Reading an antibody interface with SRP19, one mutant at a time

An arginine stood out at this site, reaching from an arginine-rich loop of the target toward acidic side chains on both antibody chains. The target was the signal recognition particle 19 kDa protein (SRP19) of a Candidatus Bathyarchaeota archaeon, and the binder was an antibody Fv. All structures here were predicted, and the binding outcomes were computed from them rather than measured.

Target sequence: MKLKNRVIVWLVYLDSKRSRRSGRRLPRDIAVDNPKLEELIEAAKKLNLNPEAYPNKAYPRSWWDETGYIIVDKKWPKQELLKKLAEEIAKIRIDKSKMISR

Starting Fv: VH: EVKLHQSGAELVNPGASVKISCKAPGYTFKDPAMEWVKQRPGHGLEWIGEIDTNVGFTNYNEKFKDKATFTADTSSNTAYMQLSSLTSDDSAVYYCAKDDLIYWGQGTTVTVSS VL: DIELTQSPSSMYASLGERVTITCKASQDIKKRVNWFQQKPGKSPKTLIYHATRLLDGVPSRFSGSGSGQDYSLIISSLEFEDMGIYYCLQDHGDYVTFGGGTKLELK

Co-folded model of the target and the binder:
Amino acid sequence: MKLKNRVIVWLVYLDSKRSRRSGRRLPRDIAVDNPKLEELIEAAKKLNLNPEAYPNKAYPRSWWDETGYIIVDKKWPKQELLKKLAEEIAKIRIDKSKMISR
Amino acid sequence: EVKLHQSGAELVNPGASVKISCKAPGYTFKDPAMEWVKQRPGHGLEWIGEIDTNVGFTNYNEKFKDKATFTADTSSNTAYMQLSSLTSDDSAVYYCAKDDLIYWGQGTTVTVSS
Amino acid sequence: DIELTQSPSSMYASLGERVTITCKASQDIKKRVNWFQQKPGKSPKTLIYHATRLLDGVPSRFSGSGSGQDYSLIISSLEFEDMGIYYCLQDHGDYVTFGGGTKLELK
Repeated sequence: MKLKNRVIVWLVYLDSKRSRRSGRRLPRDIAVDNPKLEELIEAAKKLNLNPEAYPNKAYPRSWWDETGYIIVDKKWPKQELLKKLAEEIAKIRIDKSKMISR
Repeated sequence: EVKLHQSGAELVNPGASVKISCKAPGYTFKDPAMEWVKQRPGHGLEWIGEIDTNVGFTNYNEKFKDKATFTADTSSNTAYMQLSSLTSDDSAVYYCAKDDLIYWGQGTTVTVSS
Repeated sequence: DIELTQSPSSMYASLGERVTITCKASQDIKKRVNWFQQKPGKSPKTLIYHATRLLDGVPSRFSGSGSGQDYSLIISSLEFEDMGIYYCLQDHGDYVTFGGGTKLELK
């Protein structure tokens, strides 16, 4: 797989329920509780990152769990990219909760 | 056969710094993280932390976050650990390890003289 | 911090004997346990990962078992080359921690 100006983002990178060793790459207070690949895809689209999704892939340290990854445009340094994706997922969840309330 | 190669033994003065290298063949390992472990007689093994070069993430054991600094050169598949402000408590064998602590380097002995 | 209590701290055993070494965690570690051997003056050599998985090239007399907080390394028939110190480690938490080791000597 050749990734020219693209970066792989594993779903587990953003998961506040995972240890740093099992894939989390953000501080717990910035990370997302039980993120879904669909939410990550939606967040990447809203950030204009041209996501490609691979849902049947497992992170090496959690090979038993096919949580998936996306491939996105490298618009920012990798750590900033992860933070922006997590923040966008939080916004998506807030918007969806407003749809439920009256 | 699978070998992590560490730099040689170091004899250093108190208060100085030392930088240990660990070279890994890039094609052999699935996990981009390199891990570091300290071993002293009578103190067992202590995990110092790890560096994940895929996303530039470091994860330090709190005990070592003011002692150790991790860097990496991905073009040469080499990771580095710098130990600062050395004291006699830093005299130990230091290991690098790969793929979730499955593969270990040969160790680097650091001796802090008086 | 997840504490690992390894038992026994040392033991003597005869060739051909079945040896069991235990590792108890202070909380459920979801089988995230490795076992490794270290001989004097040598680097660690991994035997078992993820509690039960034998690393390629490790003799089949080694096995691992357990779940939750309780894990074991088993040598079905001790051989001369099996002498050394055995350690468990866990990688479930944000920090890796190690057991205190078990020194295995020939009787």

Numbering is sequential along each chain, with no antibody scheme. Binder residues always carry VH or VL, and bare residue names belong to the target. At the start, VH E35, VH E50 and VH D100 formed salt bridges with that arginine, R21, and with R61, while VL D91 also paired with R21. Each mutant was compared with the baseline, the best design so far, and its mutations were kept only if it improved on that design.

The first mutant, VH N54→E in CDR-H2, was predicted to bind more weakly. The asparagine had hydrogen-bonded to Y13 and, through its backbone, to K78. Glutamate is longer, charged and lacks the amide's hydrogen-bond donor, but this mutant could not be placed reliably on the target, so the cause remained uncertain.

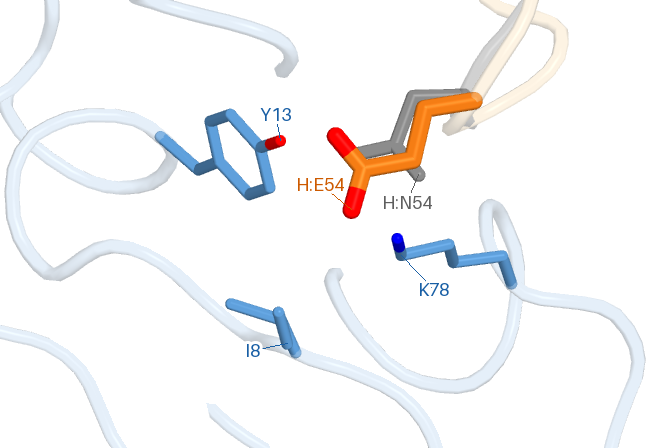
VH N54→E beside I8, Y13 and K78, with the old side chain gray, the new one orange and target residues blue. Only one of the repeated predictions is pictured each time, with dashes for its possible hydrogen bonds; the discussion ignores those that don't recur across predictions.

VH E50→M, also in CDR-H2, left predicted binding about the same. The salt bridges to R21 and R61 disappeared, and methionine only grazed R25. The other acids around these arginines may have made this one dispensable. The baseline kept its glutamate.

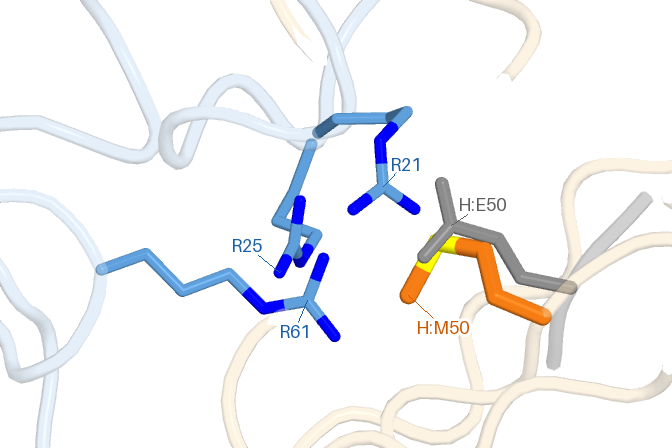
VH E50→M with target residues R21, R25 and R61.

With VH N54→R, the model found binding neither more nor less likely. Arginine retained the backbone hydrogen bond to K78 but gave up the bond to Y13. Packing also lapsed between VH F57 and R20 and between VL H50 and W64. The contacts did not explain why these losses were tolerated, and asparagine stayed.

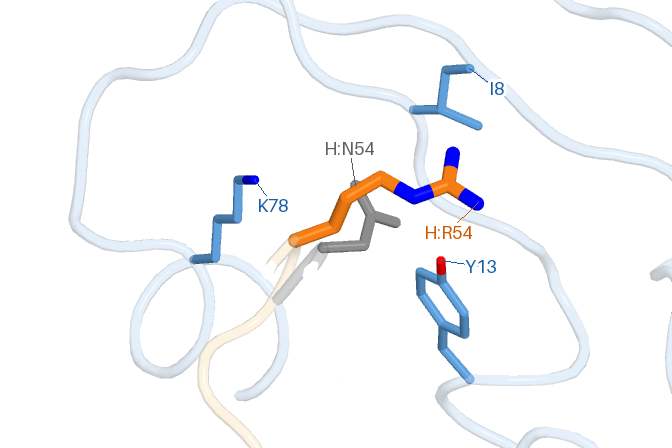
VH N54→R with target residues I8, Y13 and K78.

The pair VH F57→W and VH N59→T made the Fv less likely to bind, by the model. Phenylalanine had rested against R20 and R25, and asparagine against R20. A larger ring or a branched neighbor might have disturbed that fit, but the predicted arrangement was unreliable and neither mutation could be singled out.

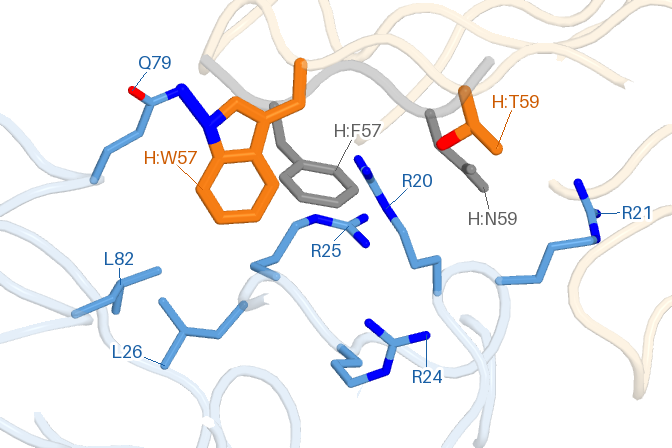
VH F57→W and VH N59→T among target residues including R20, R21 and R25.

VL H92→G in CDR-L3 was predicted to bind more tightly and became the baseline. Histidine had bonded to S19 through its backbone, whereas glycine only brushed that residue. Elsewhere, VL R32 settled against S22, and VH V55 traded packing against K78 for a backbone hydrogen bond to Q79. Removing the side chain and freeing the backbone may have let the Fv seat itself better.

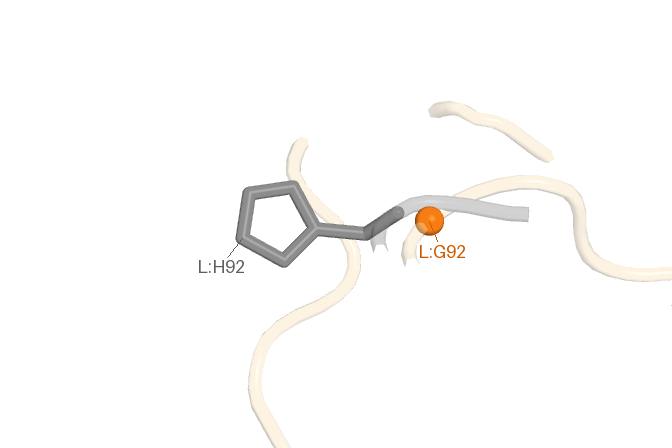
The site of VL H92→G.

On that background, VH V55→W weakened predicted binding. Valine had nestled against Y13, R25 and L82. Tryptophan lay against V7, Y13, K78 and L82 and hydrogen-bonded to Y13, but lost the R25 contact and the backbone bond to Q79. VH N54 also lost its bond to Y13, and packing fell away between VL R32 and S22 and between VL D91 and R21. The bulky indole seemed to win its contacts at the expense of the wider fit.

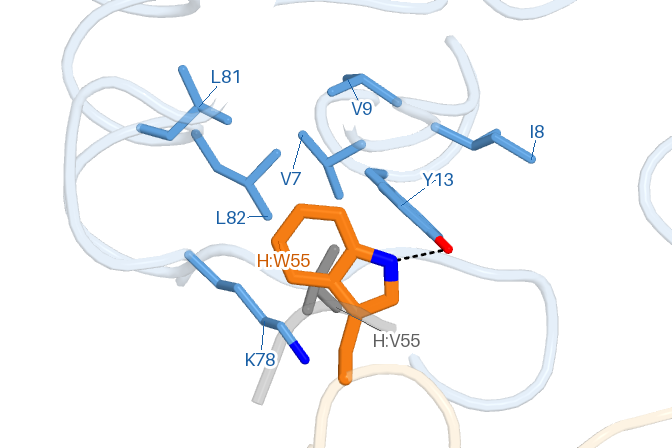
VH V55→W among target residues including V7, Y13, K78 and L82.

Combining VH K30→V with VL R53→Q made binding far less likely, by the model. The CDR-H1 lysine had leaned on P60 and the CDR-L2 arginine on W63. Long basic side chains can lie along such rings, and both replacements were shorter and neutral. With no dependable structure for the mutant complex, the loss could not be pinned on either.

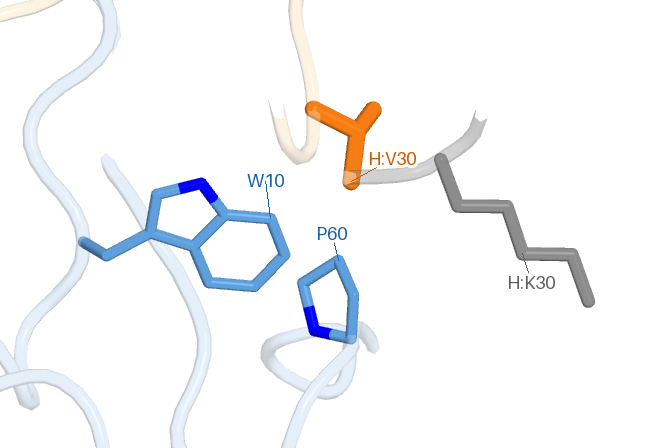
VH K30→V near W10 and P60, with the mutant laid onto the earlier design's pose.

The VH N59→G mutant was predicted to bind more weakly. In the baseline, asparagine both touched and hydrogen-bonded to R20, which glycine scarcely reached. The contact of VL R32 with S22 and the backbone bond from VL G93 to S19 went too. The amide probably helped hold this target loop in position.

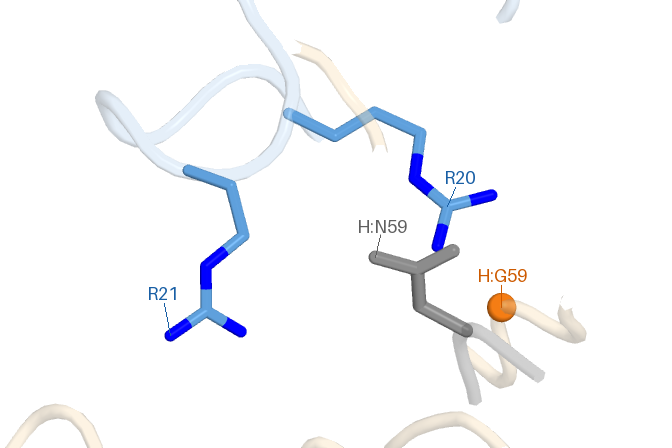
VH N59→G with target residues R20 and R21.

VL H50→Q in CDR-L2 lowered the modelled likelihood of binding. Histidine had sat against W63 and W64, while glutamine merely skimmed W63. Packing was also lost from VH K30 to P60, VH D31 to R61 and VL R32 to S22. A flat ring appeared to suit the paired tryptophans better than a flexible amide.

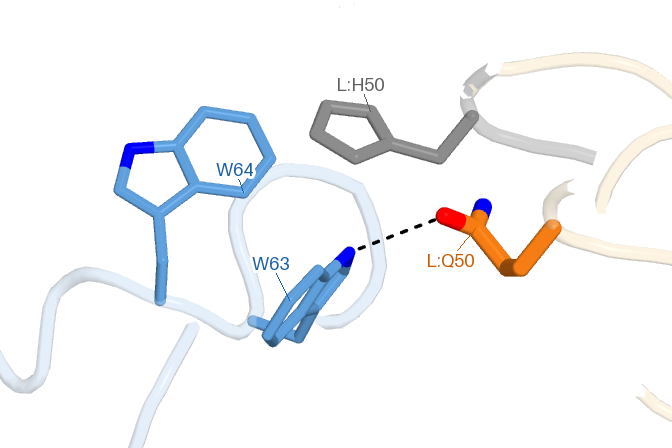
VL H50→Q with target residues W63 and W64.

For VH N54→S, the prediction was weaker binding. Serine kept the backbone bond to K78 but made none to Y13. VL G92 gained a backbone bond to S19, while VH V55 came away from L82 and VL R32 from S22. Since arginine had lost the Y13 bond without a clear penalty, that bond alone could not explain the result, and the surrounding packing may have mattered more.

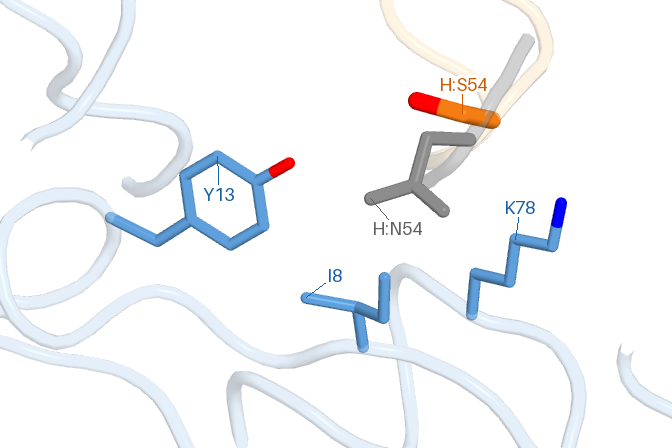
VH N54→S with target residues I8, Y13 and K78.

VH T53→R was predicted to bind much more weakly. Threonine had engaged K78 through its backbone, so its small branched side chain may have served to shape CDR-H2. A long cation near a target lysine could also be unwelcome. Both ideas remained tentative, because the model found no convincing placement for this mutant.

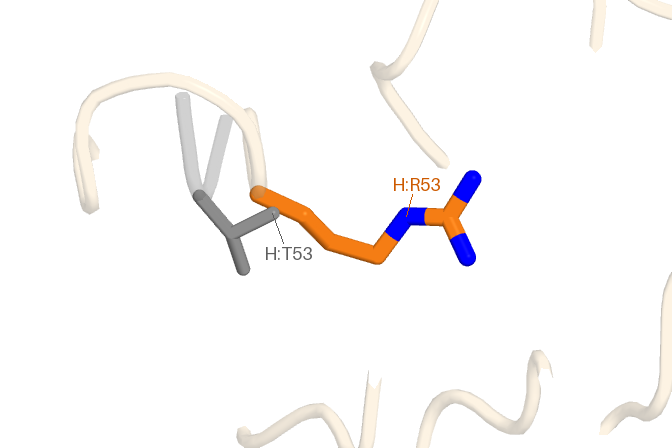
The site of VH T53→R.

VL V96→A in CDR-L3 made binding more likely, by the model, and joined VL H92→G in the baseline. Valine had pressed against R21, and alanine touched it only lightly. VL Y49 gained contact with W63, but R61 lost its salt bridge to VH E35 and its packing with VH D31 and VH D100. Extra room around R21 may have helped, though these mixed changes offered no clear explanation.

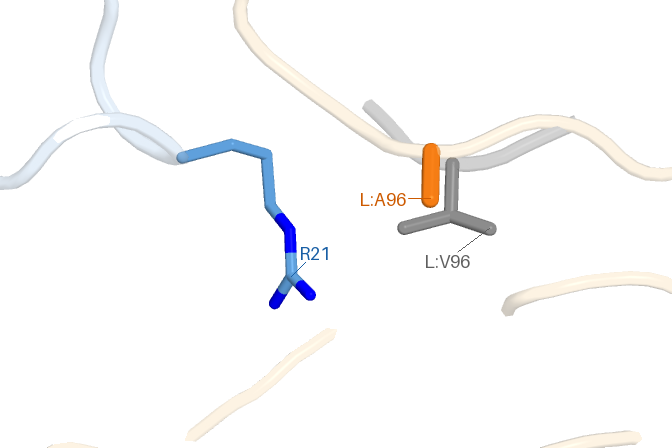
VL V96→A with target residue R21.

With VH K30→T, the Fv was expected to bind more weakly. Lysine had lain against P60, whereas threonine made only glancing contact with W10 and P60. The lysine's reach may have been what counted, which would also fit the earlier double mutant carrying valine here.

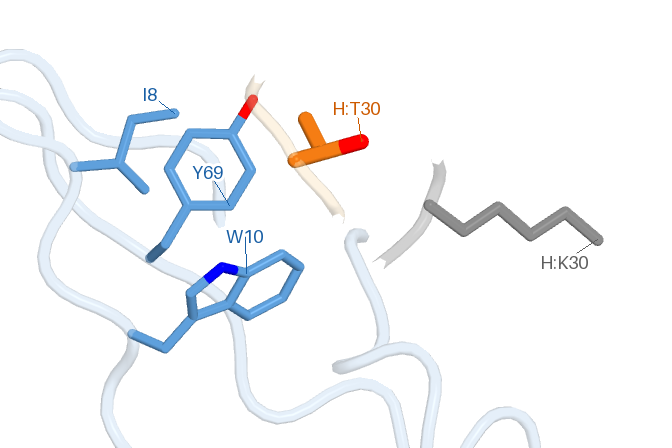
VH K30→T near I8, W10 and Y69, with the old binder laid onto the new pose.

VH F57→L together with VL A96→G gave far weaker predicted binding. Leucine kept R25 and reached Q79 but lost R20, while glycine, like alanine, hardly met R21. The backbone bonds from VH T53 to K78 and VH V55 to Q79 disappeared, and VH V55 shifted from L82 to K78. Restored R61 contacts with VH D31 and VH E35 did not compensate. Losing an aromatic face beside the arginines was a plausible cause, but so was an overly flexible CDR-L3.

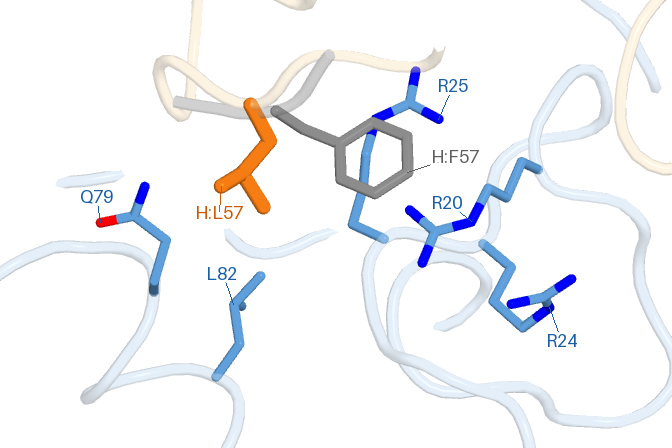
VH F57→L among target residues including R20, R25 and Q79.

The mutant carrying VH L101→F and VL D91→G was predicted to bind more tightly, and both mutations were kept. In CDR-H3, leucine had made no consistent target contact, and phenylalanine just reached R21. In CDR-L3, glycine gave up the aspartate's salt bridge and packing with R21, leaving a faint touch. VH W47 also lost contact with R21, but R61 regained its salt bridge to VH E35 and its packing with VH D31 and VH D100. Redistributing bulk around R21 may have let both arginines fit better, although neither mutation was tested alone.

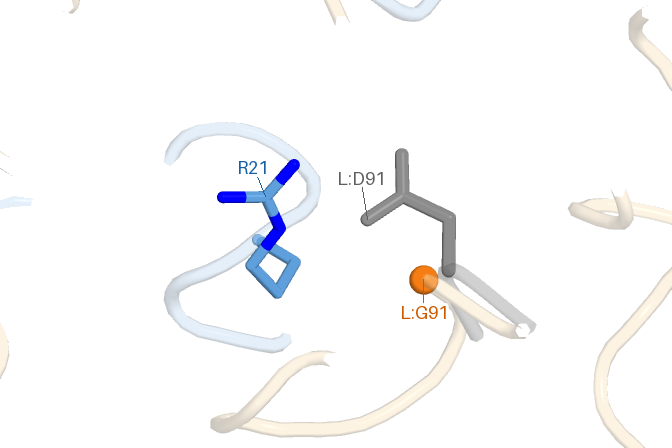
VL D91→G with target residue R21.

That mutant was the best design overall. It carried VH L101→F, VL D91→G, VL H92→G and VL V96→A, and was predicted to bind far more tightly than the starting Fv, with a confidently modelled interface.

Final Fv: VH: EVKLHQSGAELVNPGASVKISCKAPGYTFKDPAMEWVKQRPGHGLEWIGEIDTNVGFTNYNEKFKDKATFTADTSSNTAYMQLSSLTSDDSAVYYCAKDDFIYWGQGTTVTVSS VL: DIELTQSPSSMYASLGERVTITCKASQDIKKRVNWFQQKPGKSPKTLIYHATRLLDGVPSRFSGSGSGQDYSLIISSLEFEDMGIYYCLQGGGDYATFGGGTKLELK

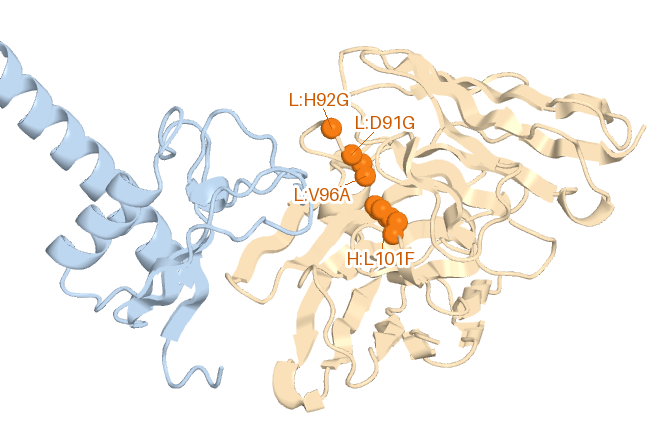
The whole final complex, with the target pale blue, the binder pale orange and side chains that differ from the start as orange spheres.

Against this target, the predictions favored well-placed acids facing the arginines. In the final design, VH E35 and VH E50 paired with R21 and R61, VH D100 with R21, VH D31 with R61, VH D52 with R25, and VL D94 with R20, R24 and R28. Not every acid was needed, since replacing VH E50 changed little and the best design lacked VL D91. Small residues were favored at VL positions 91, 92 and 96, in a CDR-L3 whose backbone bonded to S19 and R21. Glycine at VL position 96, however, appeared only in a mutant with far weaker predicted binding.

Around those charges, the model preferred a ring at VL H50 for W63 and W64, a compact hydrophobe at VH V55 for Y13 and L82, an amide at VH N59 for R20, and a long side chain at VH K30 for P60. The aromatic VH F57 and the long, basic VL R53 also looked worth keeping, though that evidence came only from double mutants. The predictions argued against tryptophan at VH position 55, arginine at VH position 53, glutamate or serine at VH position 54, and trimming the side chains that reached R20 and P60.